Scientist: What surface of the target does the binder cover?

Colleague: A helix and the neighbouring strands of an acylphosphatase from Bacteroidota. The binder is a nanobody. All structures and outcomes here are predictions, with no binding measurements behind them.

Scientist: Here are the sequences, numbered sequentially rather than by an antibody scheme.

Target: MEHINITISGRVQGVWFRKYTQTQAIKLGIKGFVKNLPDGSVYAEAEAEQPILDRFIAWCYVGSPLSSVKEVKWEQGDVQHFSAFEIR

Starting nanobody: QVQLQESGGGLVQPGGSLRLSCAASGDVDSIVLQGWYRQSPGKQRELVATIYIDGGTFHVYSVKGRFTISRENAKNAWYLQMNSLKPEDTGVYYCHAVDRSLEASWGQGTQVTVSS

Predicted structure:
């Protein structure tokens, strides 16, 4: 069980990014949340085994159909034991 | 499509070192992450290490401090430096990549045997 904090920048707000993120997380069995930040980026926290998190990170580089992802930064964090994947 | 080929496996004594190499060809500009997996006898294939597009890395706990993943973008290659090898590191090592279509590509595998 690993925990990651992800920040996704580019044209990523107003393009259904958070909804597509939640859909991907549910497909992969990932718990956590995704939210918009005031600086225009998208922030997520995700918990799963690392092979599953790697698939999620790969998706973040692709993004939602109308998005244009410029950068994905992530780091490990402490496991919080989320029960679902929420849009916040 | 991306094609991957491993090299550098072999027989080594406990405490020894090996360096694995992965060469990628085909649509290499589409790769968004690269890694190494291994399969020990009687076990499922498991993650060893990942390197991401920004250069960050992840190593599983059992190899942390002993193994190091690295990448040479100019050569479309990545490596696994394996130090302080133990018998439990024995297995077939596979290089691995995921591209922008979210398809995984695998090499054929290279045998690593750690035995006295």
């Amino acid at each position: 069980m690993e925990h990651i904090n992800i920040t996704i920048s580019g044209r990523v707000q107003g393009v259904w990014f958070r909804k597509y993120t939640q859909t991907q997380a549910i497909k992969l069995g990932i718990k956590g949340f995704v939210k918009n930040l005031p600086d225009g980026s998208v922030y997520a926290e995700a918990e799963a085994e690392q092979p599953i998190l790697d698939r999620f990170i790969a998706w973040c580089y692709v993004g939602s159909p109308l998005s244009s992802v410029k950068e994905v930064k992530w780091e490990q964090g402490d496991v919080q034991h989320f029960s679902a994947f929420e849009i916040r | 499509q991306v094609q991957l080929q491993e090299s550098g496996g072999g027989l080594v004594q406990p405490g020894g070192s090996l360096r694995l190499s992965c060469a990628a060809s085909g649509d290499v500009d589409s790769i968004v992450l690269q890694g190494w997996y291994r399969q020990s006898p009687g076990k499922q294939r498991e993650l060893v290490a990942t390197i991401y597009i920004d250069g960050g890395t992840f190593h599983v706990y059992s190899v942390k401090g002993r193994f190091t993943i690295s990448r040479e973008n100019a050569k479309n290659a990545w490596y696994l430096q394996m130090n302080s090898l133990k018998p439990e590191d024995t297995g077939v090592y596979y290089c691995h990549a995921v591209d922008r279509s979210l398809e995984a590509s695998w090499g054929q595998g290279t045998q690593v045997t750690v035995s006295s």

What does Y52F do? This CDR2 tyrosine hydrogen-bonds to target Q50 and D54 and lies against I57 and W74.

Colleague: The candidate comes out far behind the start in the prediction. Phenylalanine touches target I57, Y61 and W74 but makes neither hydrogen bond, so the hydroxyl probably anchors the loop.

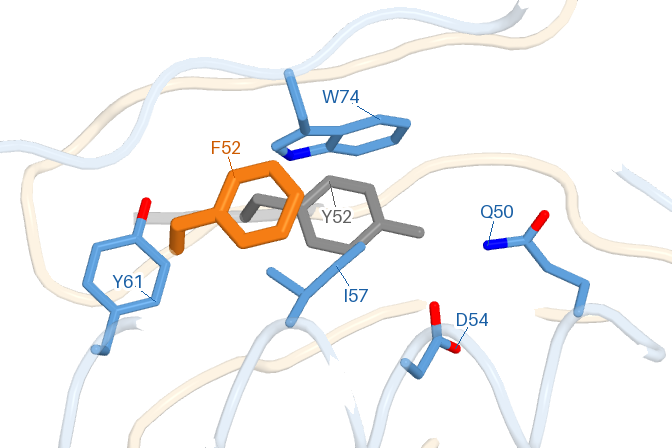
Y52F near target Q50, D54 and W74, with the old side chain gray, the new one orange and target residues blue. Each close-up shows one of several predicted models, with close polar atoms joined by dashes; the description keeps to bonds found in a majority of the models.

Scientist: And Y52W, at the same position?

Colleague: Far behind too. Tryptophan contacts target W74 and bonds to the V72 backbone, and binder H96 picks up target D54. Evidently that cannot replace the tyrosine's own bonds.

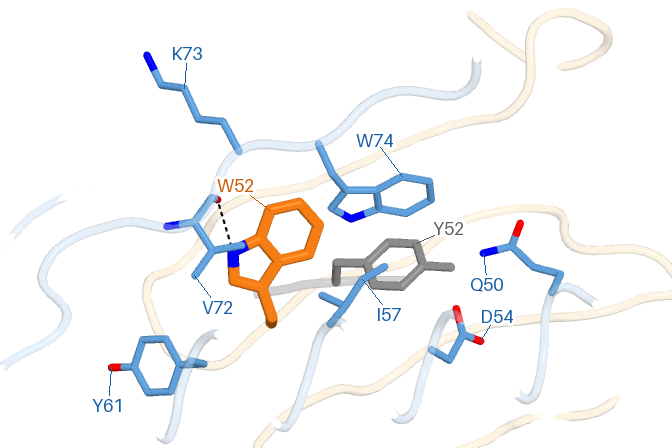
Y52W near target Q50, D54, V72 and W74.

Scientist: What about G56Q? That CDR2 glycine has no lasting target contact.

Colleague: It comes out ahead in the prediction and becomes the running best. Glutamine rests on target W74 and hydrogen-bonds to its backbone, apparently reaching a strand that glycine leaves unused.

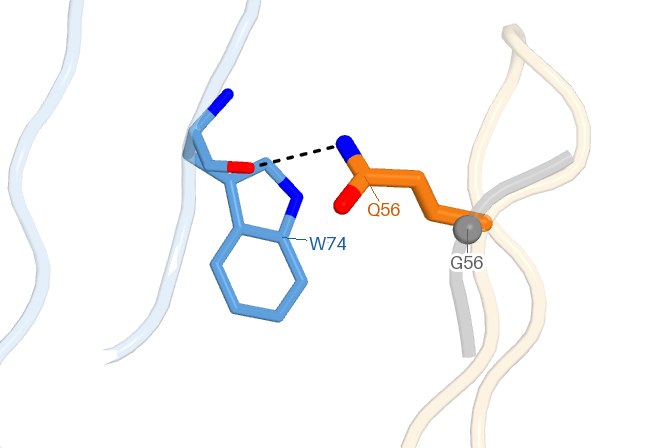
G56Q beside target W74.

Scientist: V32I changes a CDR1 valine that sits on target A58 and Y61.

Colleague: That comes out level with the running best. Isoleucine keeps A58 but not Y61. Binder L102 gains target V62 while binder L33 and V98 leave A58, so the changes may cancel.

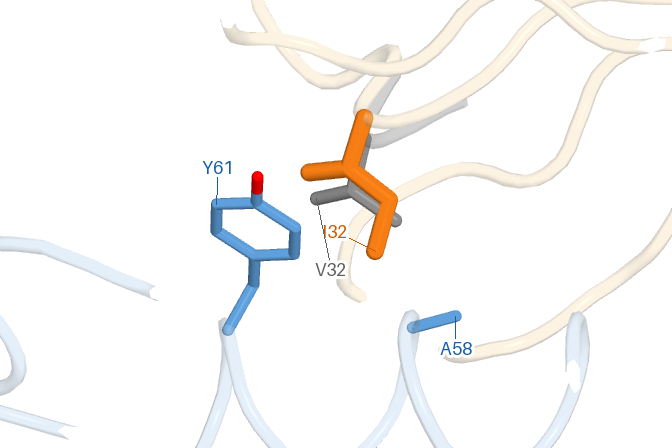
V32I near target A58 and Y61.

Scientist: How does F58N fare? This CDR2 ring lies against target Q50 and Q76.

Colleague: The prediction puts it behind. Asparagine touches only target W74, and binder Q56 loses its backbone bond. The broad ring probably helps seat the loop.

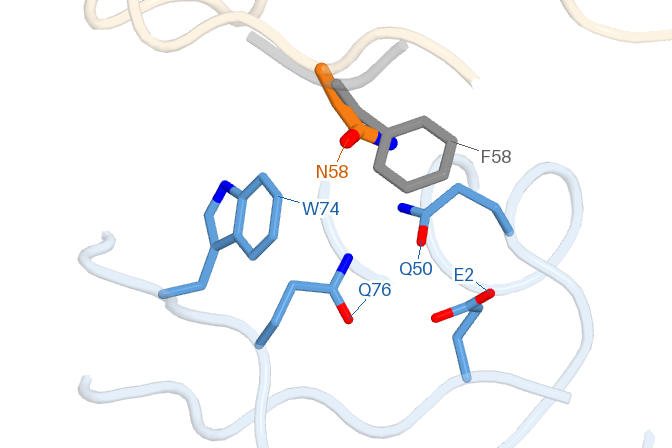
F58N near target Q50, W74 and Q76.

Scientist: And Q56L, replacing the glutamine bonded to target W74?

Colleague: It comes out behind. Leucine only grazes target Y61 and V72, and binder Y37 takes over from T50 in bonding to target D54. Without the side-chain amide, the interface seems to rearrange.

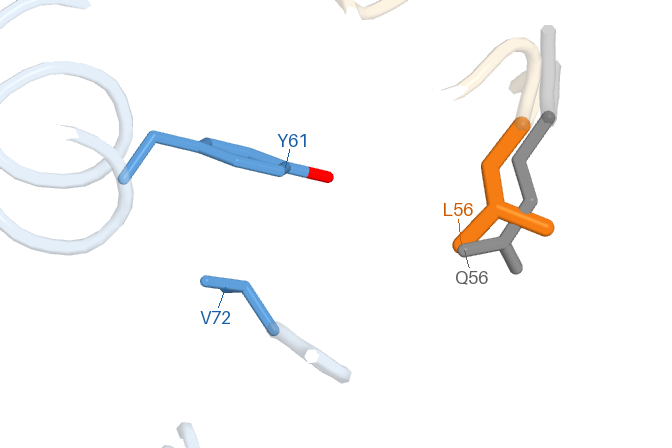
Q56L near target Y61 and V72, with the old binder laid onto the new pose.

Scientist: Take L33V, I53A, Q56L and R100Y together. L33 touches target D54 and A58, I53 touches Y61, Q56 holds W74, and R100 skims Y61 and V62.

Colleague: This candidate falls far behind in the prediction. V33 keeps only A58, A53 still meets Y61, L56 lies on K73 and W74 without the hydrogen bond, and Y100 covers Y61 and V62. Q56L is unfavorable alone, but the others' shares are unknown.

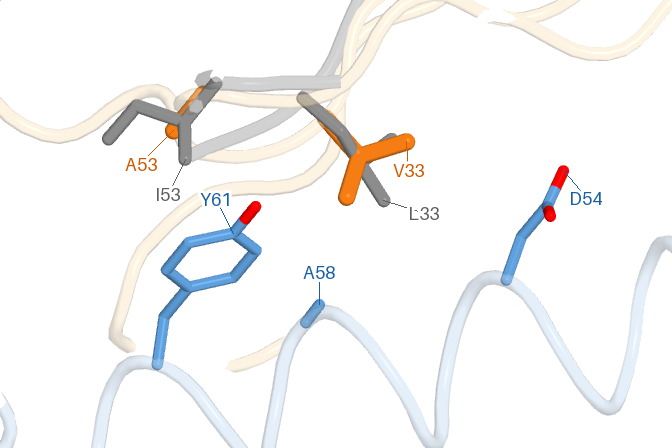
L33V and I53A near target D54, A58 and Y61.

Scientist: What of L33Y alone, at the leucine on target D54 and A58?

Colleague: It comes out behind. Tyrosine keeps those contacts, but binder V98 loses target A58. Perhaps the ring crowds its neighbours against the helix.

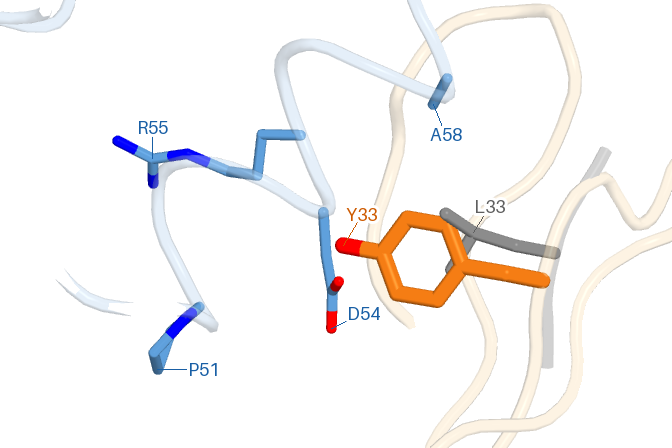
L33Y near target D54 and A58.

Scientist: F58Y adds a hydroxyl to the ring on target Q50 and Q76.

Colleague: The prediction is essentially unchanged. Tyrosine preserves the packing and hydrogen-bonds to target E2. That bond may gain little over bonding to water, and the running best keeps F58.

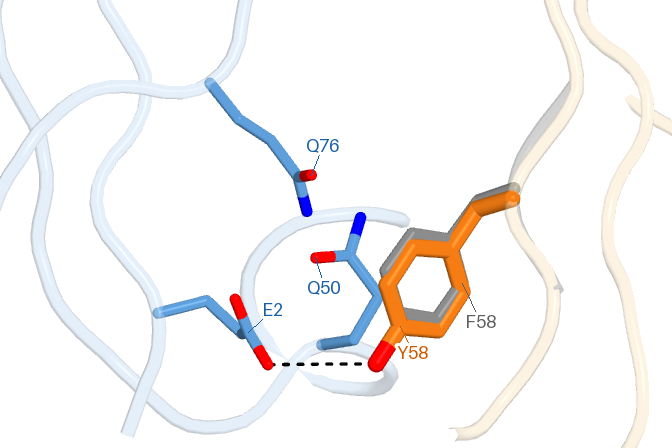
F58Y near target E2, Q50 and Q76.

Scientist: What happens with L102P? This CDR3 leucine rests on target A58 and W59.

Colleague: Proline comes out behind. It makes a backbone hydrogen bond to target R55 but gives up the packing, which suggests this patch needs leucine's nonpolar reach.

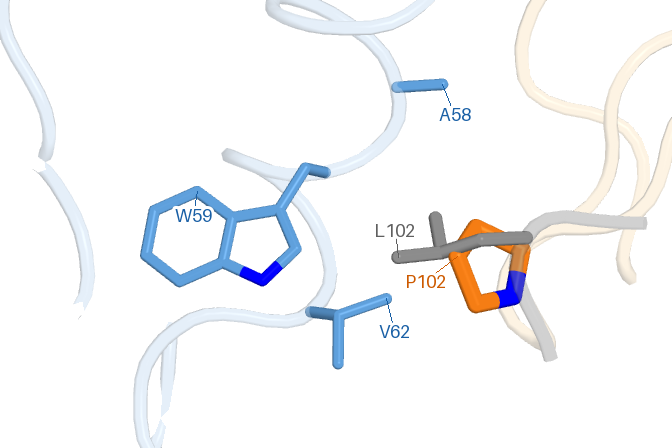
L102P near target A58, W59 and V62.

Scientist: Consider Q56L, F58N, V98W and R100W. Q56 holds target W74, F58 covers Q50 and Q76, V98 touches A58, and R100 brushes Y61 and V62.

Colleague: The candidate lands far behind, and its placement is too uncertain to read contacts. Q56L and F58N each fall behind alone, so the tryptophans cannot be judged.

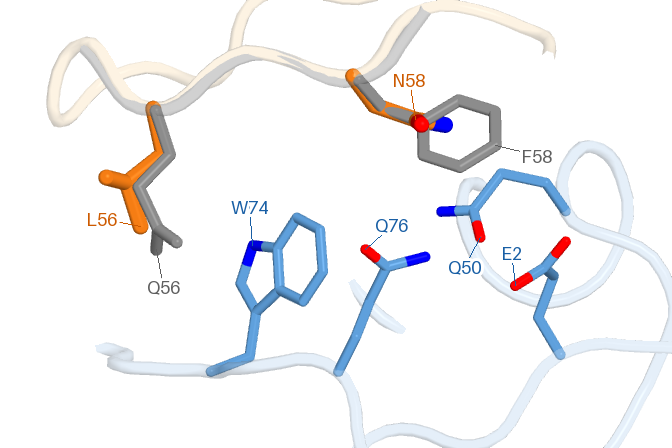
F58N and Q56L near target Q50, W74 and Q76, with the variant laid onto the earlier design's pose.

Scientist: How about V32I, I53R, F58Y and D99G? V32 and I53 share target Y61, V32 also meets A58, F58 covers Q50 and Q76, and D99 has no steady partner.

Colleague: They come out about even with the running best, which stays. I32 and R53 keep the old contacts, Y58 bonds to E2 but leaves Q76, and G99 stays clear of the target. Arginine's long aliphatic stem may stand in for isoleucine.

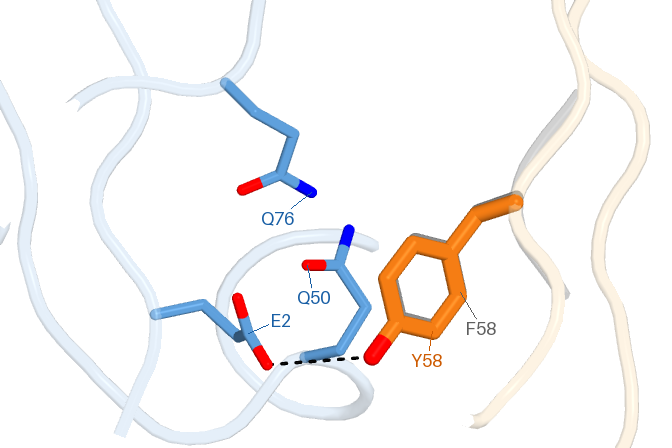
F58Y near target E2, Q50 and Q76.

Scientist: And V32I, T50N, Q56Y and F58R? T50 hydrogen-bonds to target D54, while the others touch A58, Y61, W74, Q50 and Q76 as before.

Colleague: Far behind in the prediction. I32 meets A58 and V62, and R58 forms a salt bridge with target D54. But N50 hardly reaches that aspartate, Y56 only grazes Y61, and binder Y52 loses its bond to Q50. The disrupted hydrogen bonds are a plausible cause, though no single mutation can be blamed.

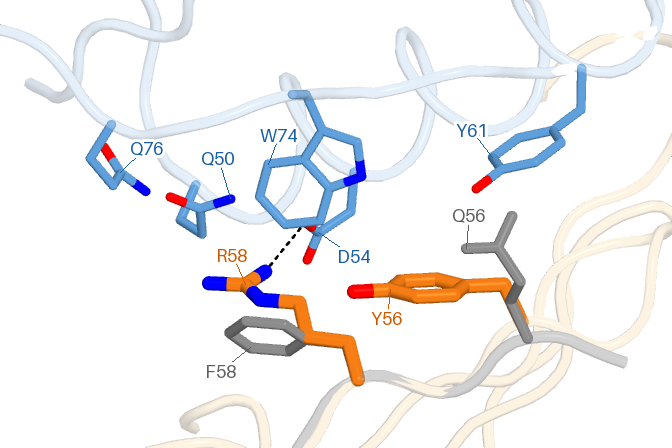
F58R and Q56Y near target Q50, D54, Y61 and W74, with the old binder laid onto the new pose.

Scientist: D54N changes the binder's own D54, in CDR2, which lightly brushes target Y61 and V72.

Colleague: This comes out ahead and joins G56Q in the running best. Asparagine hydrogen-bonds to the V72 backbone, and binder F58 gains target W74. An amide can donate to a backbone carbonyl where a charged aspartate cannot, which may explain the gain.

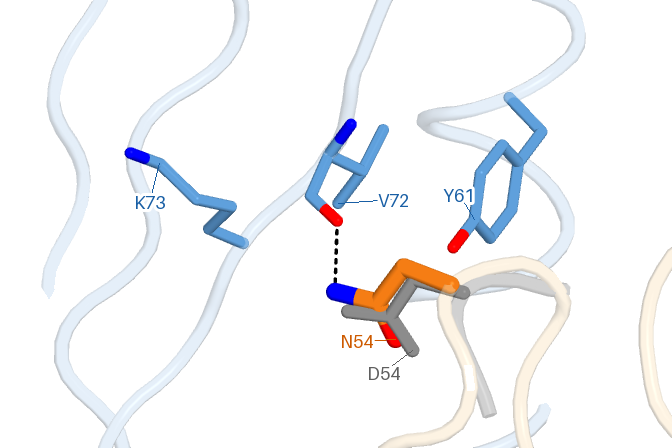
Binder D54N near target Y61, V72 and K73.

Scientist: Q56N shortens the side chain that bonds to target W74. What follows?

Colleague: The prediction places it behind. Asparagine merely skims target Y61, the binder shifts, and binder T50 loses target D54. An amide apparently needs glutamine's length here.

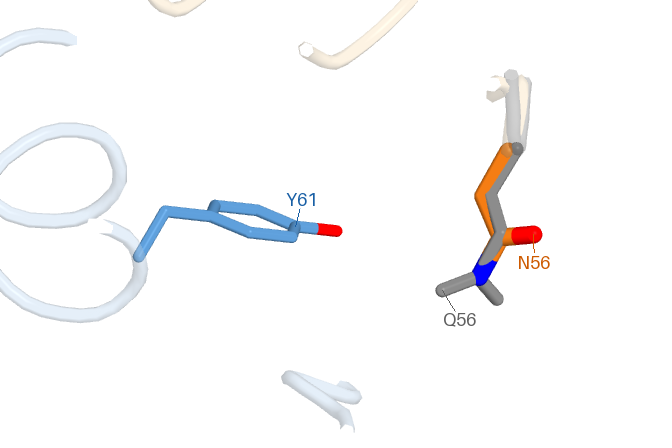
Q56N near target Y61, with the old binder laid onto the new pose.

Scientist: With N54 present, what does V32I do at target A58 and Y61?

Colleague: It comes out level again and is not kept. Isoleucine retains only A58, so the extra carbon seems to find nothing useful.

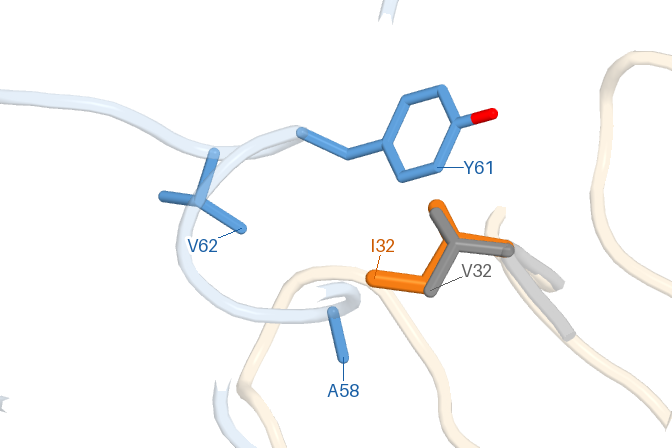
V32I near target A58, Y61 and V62.

Scientist: And F58N, now that the ring touches target E2, Q50, W74 and Q76?

Colleague: Behind once more. Only the W74 contact survives, again suggesting that asparagine covers too little surface.

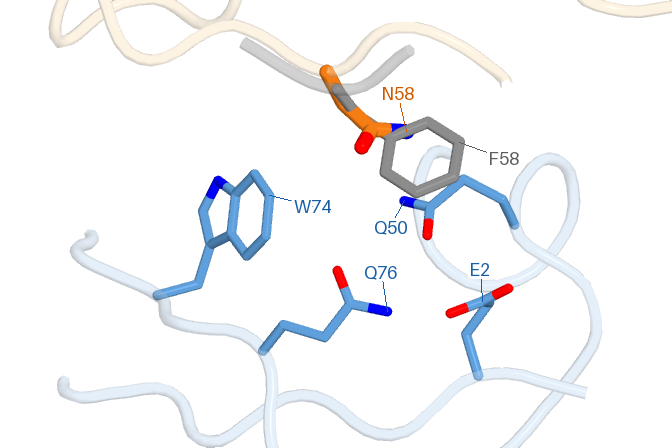
F58N near target E2, Q50, W74 and Q76.

Scientist: What about V32I, Q34L, F58Y and A104D? V32 and F58 sit as just described, Q34 has no stable contact, and A104 in CDR3 just brushes target R55.

Colleague: The combination comes out ahead in the prediction and becomes the running best. I32 and Y58 keep the packing, Y58 bonds to E2, L34 stays off the target, and D104 forms a salt bridge with R55. That charge pair is a tempting explanation, since V32I and F58Y are level alone, but no candidate isolates it.

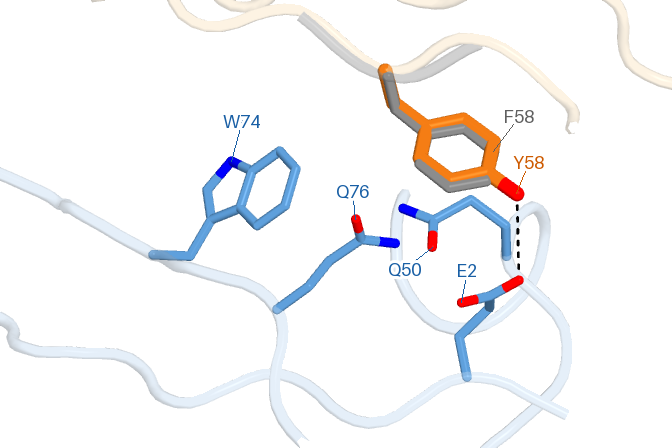
F58Y near target E2, Q50, W74 and Q76.

Scientist: Consider T50S, I53V, N54A and Y58W. T50 bonds to target D54, I53 touches Y61, N54 bonds to V72, and Y58 spans E2, Q50, W74 and Q76.

Colleague: That candidate comes out behind. S50 keeps its bond and V53 its contact, but A54 loses the bond to V72. W58 bonds to Q50 and leaves W74 and Q76. Binder Y52 loses its Q50 bond, and Q56 switches from W74 to V72. These losses may add up, but the mutations cannot be separated.

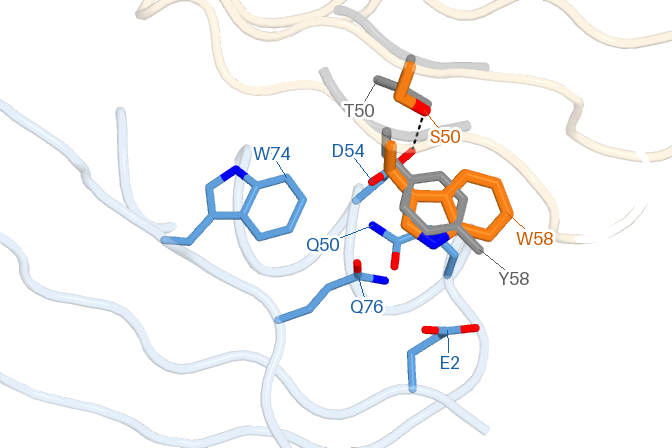
Y58W and T50S near target E2, Q50, D54 and W74.

Scientist: Which design is best overall?

Colleague: The one carrying V32I, Q34L, D54N, G56Q, F58Y and A104D. It comes out far ahead of the start, with a confidently predicted interface.

Its sequence: QVQLQESGGGLVQPGGSLRLSCAASGDVDSIILLGWYRQSPGKQRELVATIYINGQTYHVYSVKGRFTISRENAKNAWYLQMNSLKPEDTGVYYCHAVDRSLEDSWGQGTQVTVSS

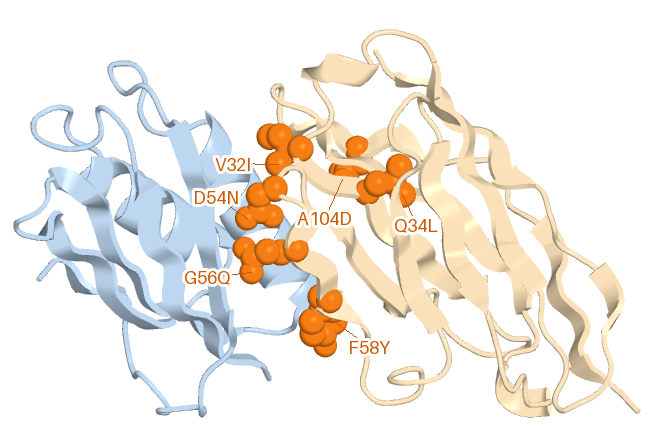
The whole final complex, with the target pale blue, the binder pale orange and side chains that differ from the start as orange spheres.

Scientist: So what does this target want from a binder?

Colleague: The predictions favor a precise set of hydrogen bonds from CDR2. Binder Y52 engages target Q50 and D54, supported by T50. Amides at binder N54 and Q56 meet the backbone of target V72 and W74, and binder position 58 needs a ring, phenylalanine or tyrosine.

Along the target helix, they favor aliphatic side chains: valine or isoleucine at binder position 32 and leucine at 33 and 102. An aspartate at 104, facing target R55, may help, though its own contribution is unproven.

They disfavor phenylalanine or tryptophan at binder position 52, leucine or asparagine at 56, asparagine at 58, tyrosine at 33 and proline at 102. A new contact is seldom predicted to help when it displaces an established one.